Engineer: A strand leucine lies at the heart of this site on ribosome-binding factor A from a Phycisphaerae bacterium, and the binder is a nanobody.

The target sequence is: MSIRTEKIGSLIRRIVSETLLREVSDPRIDGLVSITKVEVTADLREARVYVSLLGNKNPAPTVLEGLRSATHRFHRELKEQLTMRTVPHVSFHLDESLKKEADVLRKIDEAMGRVPPSEAADDPVADKD

The starting nanobody is: QVQLQESGGGLVQAGGSLRLSCAASGTTIILAQVGWYRQAPGKEREFVATIVRNRPPSYADSVKGRFTISRDNAKNTVYLQMNSLKPEDTAVYYCAVLPSALTPNVYWGQGTQVTVSS

Here is the predicted structure of the unmutated complex.
């Protein structure tokens, strides 16, 4: 919304992303995890961190529990890297909108010939030649 | 730009072994989230194994104990050692790389076919 909350959200997204890869070892967080967006409330008290999961063995609620268990580590890194008196409280949420959006975009690209059709219309030429 | 090159697939008898390789450029594998996925005919792409910097490797239940994911950081390459292969392991195997958790889309290799005959 505001330029300030967008800047803070972008910084939080970067910090959370690096913290996840460097410091979080919870085995419930399996598969590939993307931090897709961060929404900061206008009062700067809350940061909603949205994640996309690919190919996780564990169901999404279990992966989110793993992320939540590391909340202290995320907050510590935010306190160290943000120049704010009070850093927003971080919460984790599943971002299912990107899956639907990606499917729509893939169908458009397939219709325009930019991406190979997925299956039965698979290009036999790619198979052999 | 991230490029992935898979190799090591082929035709093998049930009970046999294969080692798949995924050589990467344009990203540093030890810093990335990396996995192997597979897609059998008529099925959705499914998780096989992942390796991420500070977490133990994760495996699908159907391959646990038979498959091992590893990496050689000097060669910037990820491996999938597949032992005790079964006909149901027949699929195209894909290497998947997410260079950072900021990356919105996963980079995929072109795939390598694994066919296990009974």
């Amino acid at each position: 919304m505001s330029i300030r909350t967008e800047k803070i959200g972008s910084l939080i997204r970067r910090i959370v992303s690096e913290t996840l890869l460097r410091e979080v070892s919870d085995p419930r967080i399996d598969g590939l995890v993307s931090i897709t967006k961060v929404e900061v409330t206008a009062d700067l008290r809350e940061a909603r961190v949205y994640v996309s999961l690919l190919g996780n063995k564990n169901p999404a609620p279990t992966v989110l529990e793993g992320l939540r268990s590391a909340t202290h580590r995320f907050h510590r890194e935010l306190k160290e890297q943000l120049t704010m008196r009070t850093v927003p409280h971080v919460s984790f949420h599943l971002d299912e909108s990107l899956k639907k959006e990606a499917d729509v975009l893939r169908k458009i690209d397939e219709a325009m010939g930019r991406v190979p059709p997925s299956e039965a219309a698979d290009d036999p030429v790619a198979d052999k030649d | 730009q991230v490029q992935l090159q898979e190799s090591g697939g082929g035709l093998v008898q049930a009970g046999g072994s294969l080692r798949l390789s995924c050589a990467a450029s344009g990203t540093t594998i030890i810093l990335a989230q990396v996995g192997w996925y597979r897609q059998a005919p008529g099925k959705e792409r499914e998780f096989v194994a992942t390796i991420v910097r500070n977490r133990p490797p994760s495996y699908a239940d159907s391959v646990k104990g038979r498959f091992t994911i590893s990496r050689d950081n000097a060669k910037n390459t990820v491996y999938l050692q597949m032992n005790s292969l079964k006909p149901e392991d027949t699929a195209v195997y894909y290497c998947a790389v997410l260079p950072s958790a900021l990356t919105p889309n996963v980079y995929w290799g072109q795939g390598t076919q694994v066919t296990v005959s009974s």

How do they meet?

Analyst: Binder Q33, L98 and V106 surround that leucine, target L32. CDR3 runs along target S34 and I35 to a helix, CDR2 meets the loop after that helix, and the framework covers target L54 to K57. Numbering is sequential along each chain, not an antibody scheme. All structures and binding effects here are computed, with no experimental test.

Engineer: The parent is the best design so far, initially the start. What does R55E+A101H+L102Q do? Binder R55 and A101 hydrogen-bond to the backbone of target I29 and I35 respectively, and L102 lies against target R13, R14 and S17.

Analyst: It ranks far lower, with no reliable pose. Reversing the charge at 55 or crowding position 101 could be responsible, but the substitutions can't be separated.

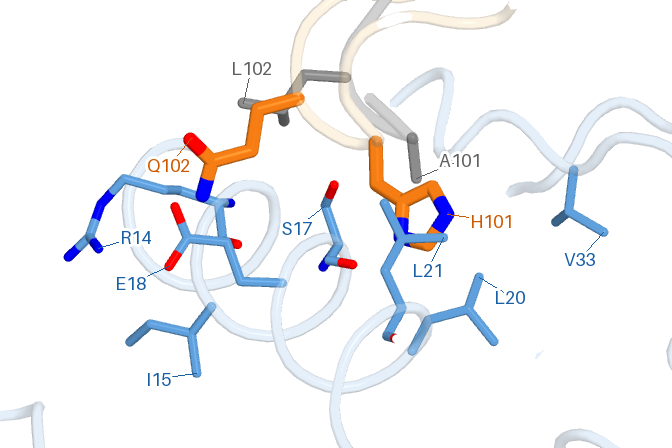
A101H+L102Q is overlaid on the parent's pose near target R14, S17 and L21, with old side chains gray, new ones orange and target residues blue. Dashes in these pictures mark polar contacts in a single prediction; the text follows the consensus of the predictions, so the two can differ.

Engineer: And G35L+R53G+P104Y? Binder G35 and P104 graze target L32 and S34 respectively, while R53 sits near the similarly charged target R22.

Analyst: This comes out far behind in the prediction. It has no dependable placement, so contacts can't identify a cause.

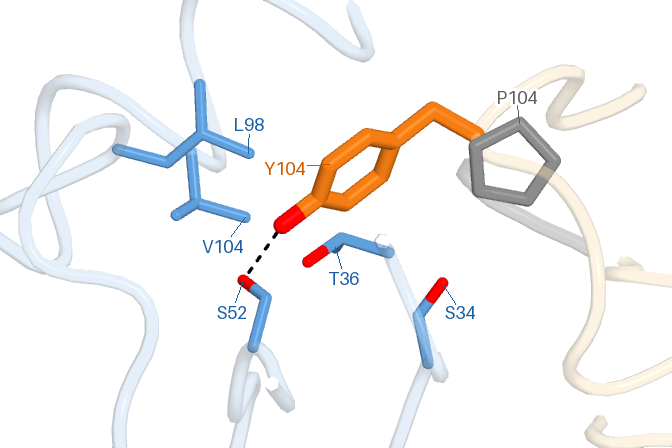
P104Y is shown near target S34, T36 and L98.

Engineer: What about V34I+L98Q+A101L? Binder V34 skims target L32, L98 rests on target L32 and S34, and A101 sits against target S17.

Analyst: It is expected to hurt badly, and the pose becomes uncertain. Polarity beside the target leucine or bulk at 101 may be to blame, though neither is isolated.

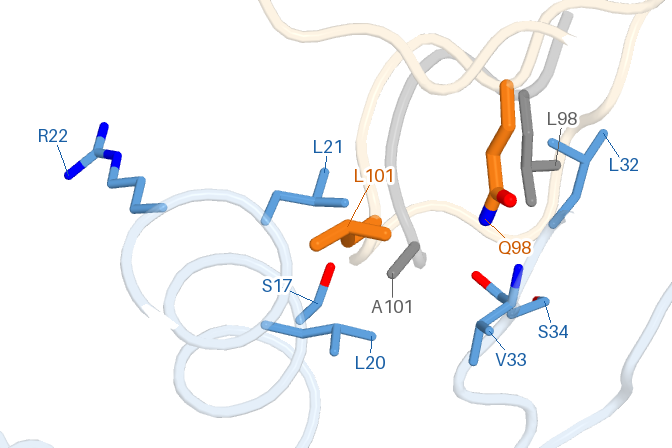
L98Q+A101L is overlaid on the parent's pose near target S17, L21, L32 and S34.

Engineer: Take Q33L alone. This CDR1 glutamine touches target L21 and L32 and hydrogen-bonds to the backbone of target V33.

Analyst: The modelled interface deteriorates sharply, leaving no trustworthy pose. Leucine matches the greasy neighbours, but its side chain can't make that hydrogen bond, which probably helps position the binder.

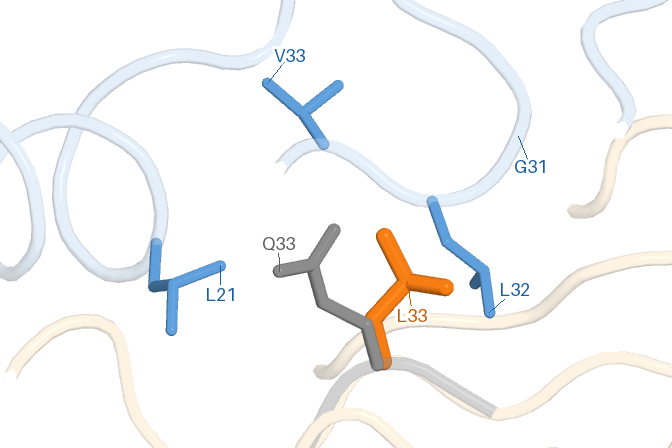
Q33L is overlaid on the parent's pose beside target L21, L32 and V33.

Engineer: And Q33M, replacing the same glutamine?

Analyst: It ranks lower. Methionine contacts target L21, L32 and V33 without the hydrogen bond. The pose shifts, and binder R55 gains a bond to the backbone of target V24. A flexible chain may fit more easily than leucine, but both results suggest the amide matters.

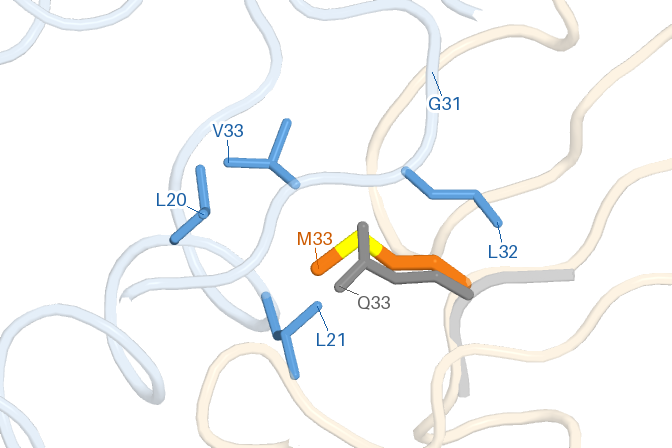
Q33M is shown among target L21, L32 and V33.

Engineer: In CDR2, T50 rests on target G31. How does T50M fare?

Analyst: It is predicted to impair binding. Methionine reaches target D30 as well as G31, but a long nonpolar chain may be a poor partner for backbone and an acidic side chain.

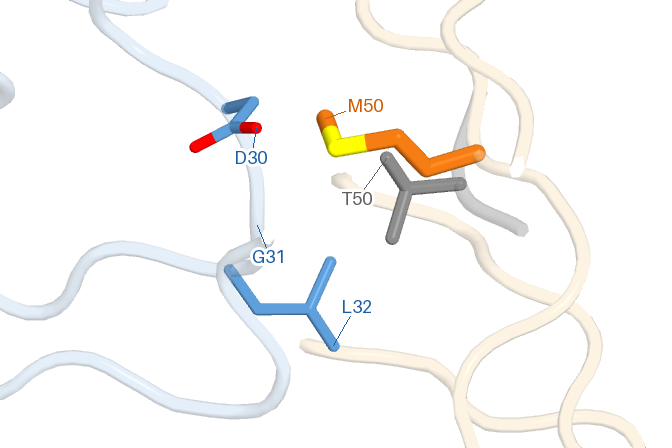
T50M is shown beside target D30, G31 and L32.

Engineer: What of L102W? The leucine lies on target R13, R14 and S17, and its backbone bonds to that R13.

Analyst: It ranks about the same, so the parent stays. Position 102 adds a backbone hydrogen bond to target S17 but stops packing against R13. Binder A101 loses its bond to target S34, and V106 its contact with target L32. Gains and losses plausibly cancel.

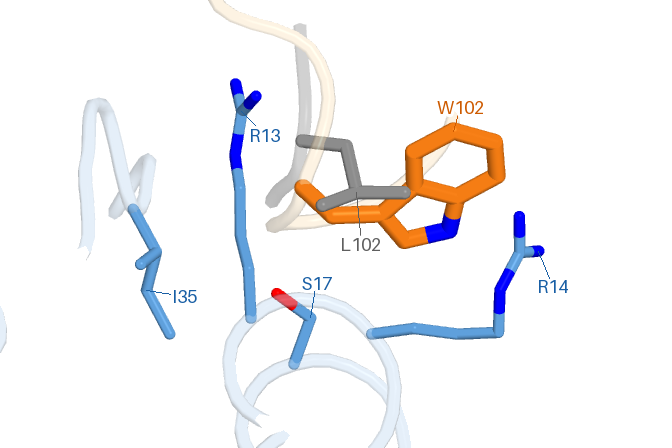
L102W is shown with target R13, R14, S17 and I35.

Engineer: How about Y59L+P104L+V106E? Binder Y59 and P104 only brush target K57 and S34 respectively, while V106 contacts target L32 and L54.

Analyst: The design ranks far lower and has no convincing pose. A charge between two leucines is a reasonable suspect, but the other substitutions could contribute.

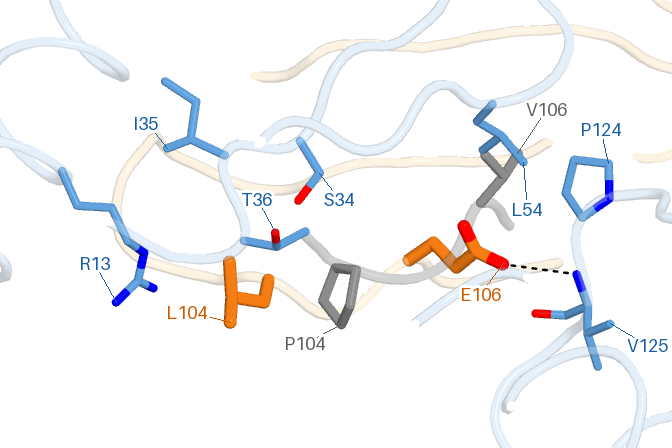
P104L+V106E is shown near target S34, T36 and L54.

Engineer: And P104I by itself, replacing the CDR3 proline that brushes target S34?

Analyst: The modelled interface improves, and this becomes the parent. Isoleucine makes only glancing contact with the target's R13, S34, T36 and L98. Binder R55 gains hydrogen bonds to the backbone of target L20 and V24, while A101 loses its bond to target S34. The benefit may be indirect, through how the loops settle.

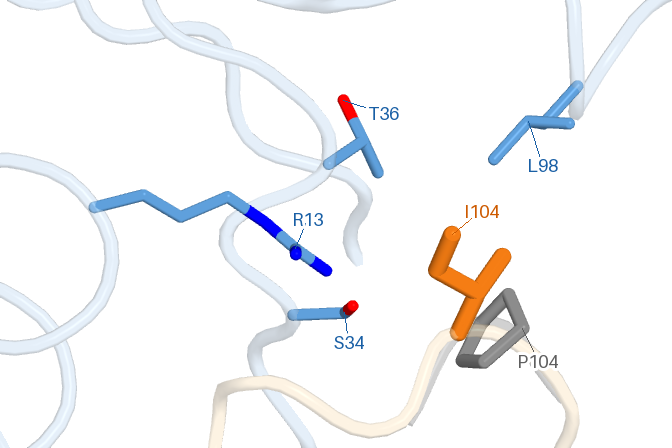
P104I is shown with target R13, S34, T36 and L98.

Engineer: What happens when I104H replaces that lightly touching isoleucine?

Analyst: It comes out far behind the new parent in the prediction. Histidine presses against the target's T36 and L98, and the pose moves. Its rigid, polar ring may fit only by displacing the binder.

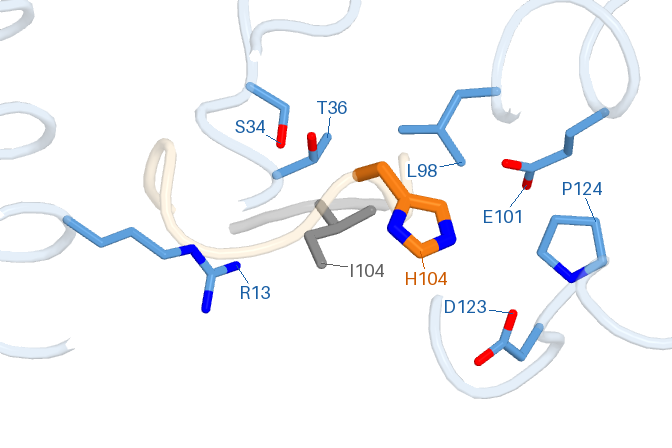
I104H is shown near target R13, T36 and L98.

Engineer: In this parent, binder V106 leans on target L54. What does V106P do?

Analyst: It is predicted to improve binding and is carried forward. Proline keeps the contact with target L54, and binder I104 now settles against target T36. Proline may steady the end of CDR3 while keeping it nonpolar.

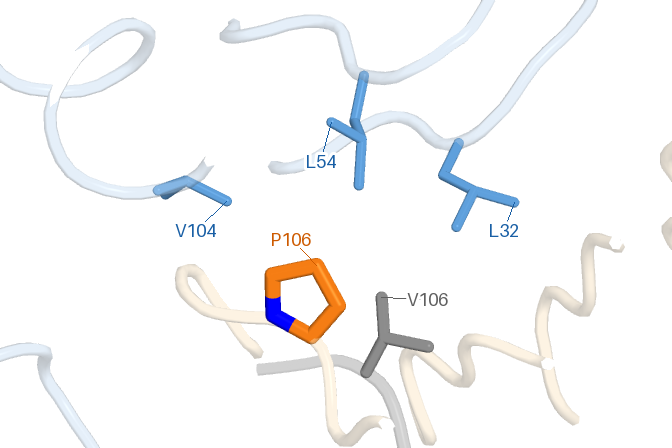
V106P is shown beside target L32 and L54.

Engineer: Binder L98 now rests on target L32. What about L98I?

Analyst: That is expected to hurt, so leucine stays. Isoleucine still touches target L32, and binder Y37 gains contact there too. The contacts don't explain the drop.

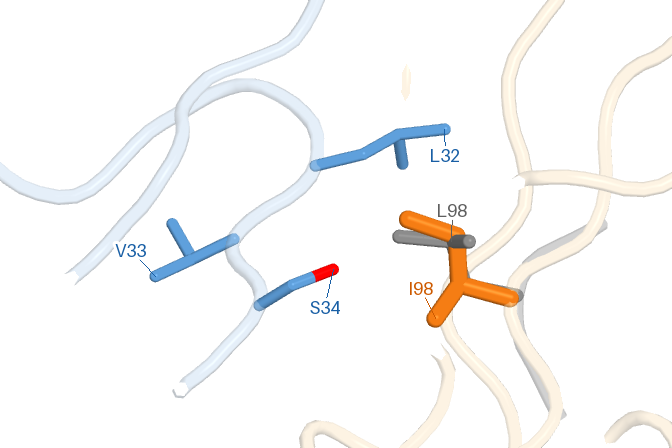
L98I is shown against target L32, V33 and S34.

Engineer: And L31I in CDR1, where the leucine just grazes target L21?

Analyst: The prediction is essentially unchanged, and the parent stays. Isoleucine grazes the same residue, so this position probably contributes little.

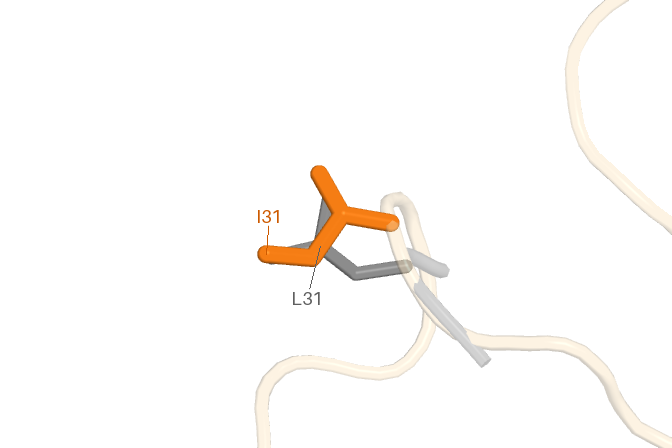
L31I is shown with no target residue close enough to draw.

Engineer: What does I104D do, given that the isoleucine sits against target T36?

Analyst: The modelled interface deteriorates. Aspartate forms a salt bridge with target R13, and binder L98 gains contact with target S34. But the packing on target T36 goes, as do the contacts of binder T50 with target L32 and binder A101 with target L21. The charge pair apparently doesn't repay those losses.

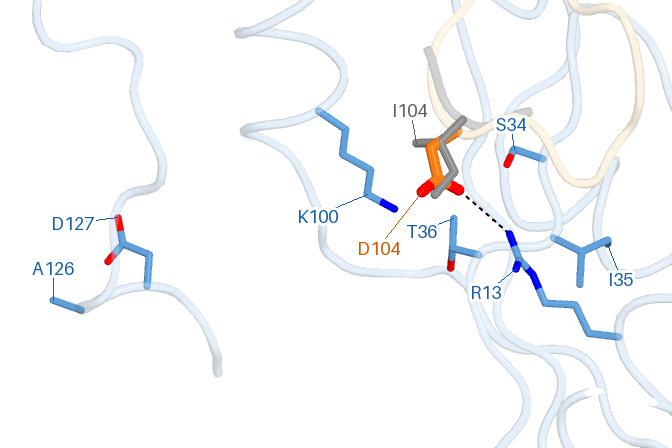
I104D is shown near target R13, S34 and T36.

Engineer: And I29V+T50S+R53T? Binder I29 has no persistent target contact, T50 touches target G31 and L32, and R53 lies against target R22.

Analyst: It comes out ahead in the prediction and becomes the parent. Binder S50 hydrogen-bonds to the backbone of target G31, T53 skims target L21, and V29 still has no persistent contact. The pose shifts: binder Y37 gains a bond to the backbone of target G55, F47 reaches target N56, and K64 is no longer near the like-charged target K57. New hydrogen bonds and less repulsion could explain the gain, but no single substitution can take the credit.

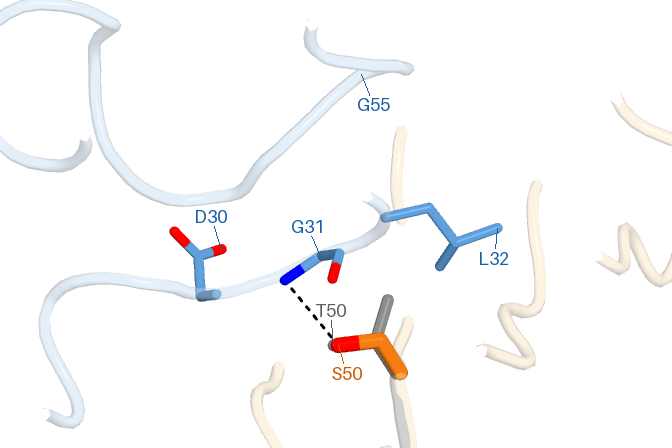
T50S is shown with target D30, G31, L32 and G55.

Engineer: Which design is best overall?

Analyst: The one carrying I29V+T50S+R53T+P104I+V106P. It ranks far higher than the start, and its interface is confidently predicted.

Its sequence is: QVQLQESGGGLVQAGGSLRLSCAASGTTVILAQVGWYRQAPGKEREFVASIVTNRPPSYADSVKGRFTISRDNAKNTVYLQMNSLKPEDTAVYYCAVLPSALTINPYWGQGTQVTVSS

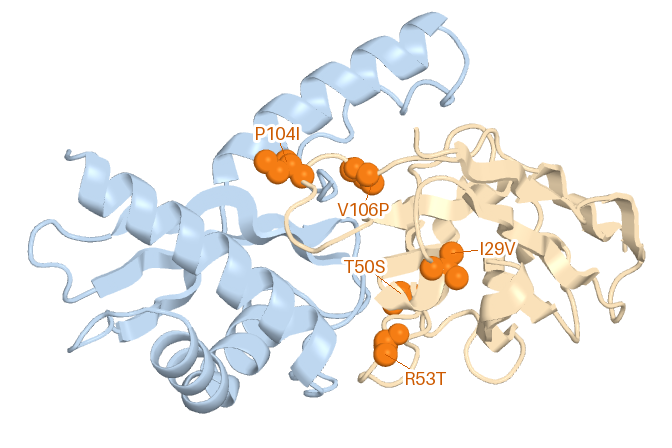
The whole final complex shows the target in pale blue and the binder in pale orange, with side chains that differ from the start as orange spheres.

Engineer: So what does this target want from a binder?

Analyst: The predictions favor hydrogen bonds to its exposed backbone, with nonpolar cover for its leucines. Binder Q33 supplies an amide for target V33. In CDR2, S50, N54 and R55 bond to backbone between target L20 and G31. In the framework, Y37 bonds to target L54 and G55, F47 and W108 add aromatic packing, and D61 pairs with target K57. In CDR3, the backbone of 101 to 103 engages target I35, R13 and S34.

Single substitutions favor binder leucine at 98 against target L32, isoleucine at 104 beside target T36, and proline at 106 against target L54, while 102 tolerates tryptophan. Small residues at 50 and 101 and a neutral one at 53 look suitable, though that rests largely on combined substitutions. The predictions argue against trading the amide at 33 for a hydrophobe, methionine at 50, isoleucine at 98, and histidine or aspartate at 104, even when a new salt bridge forms.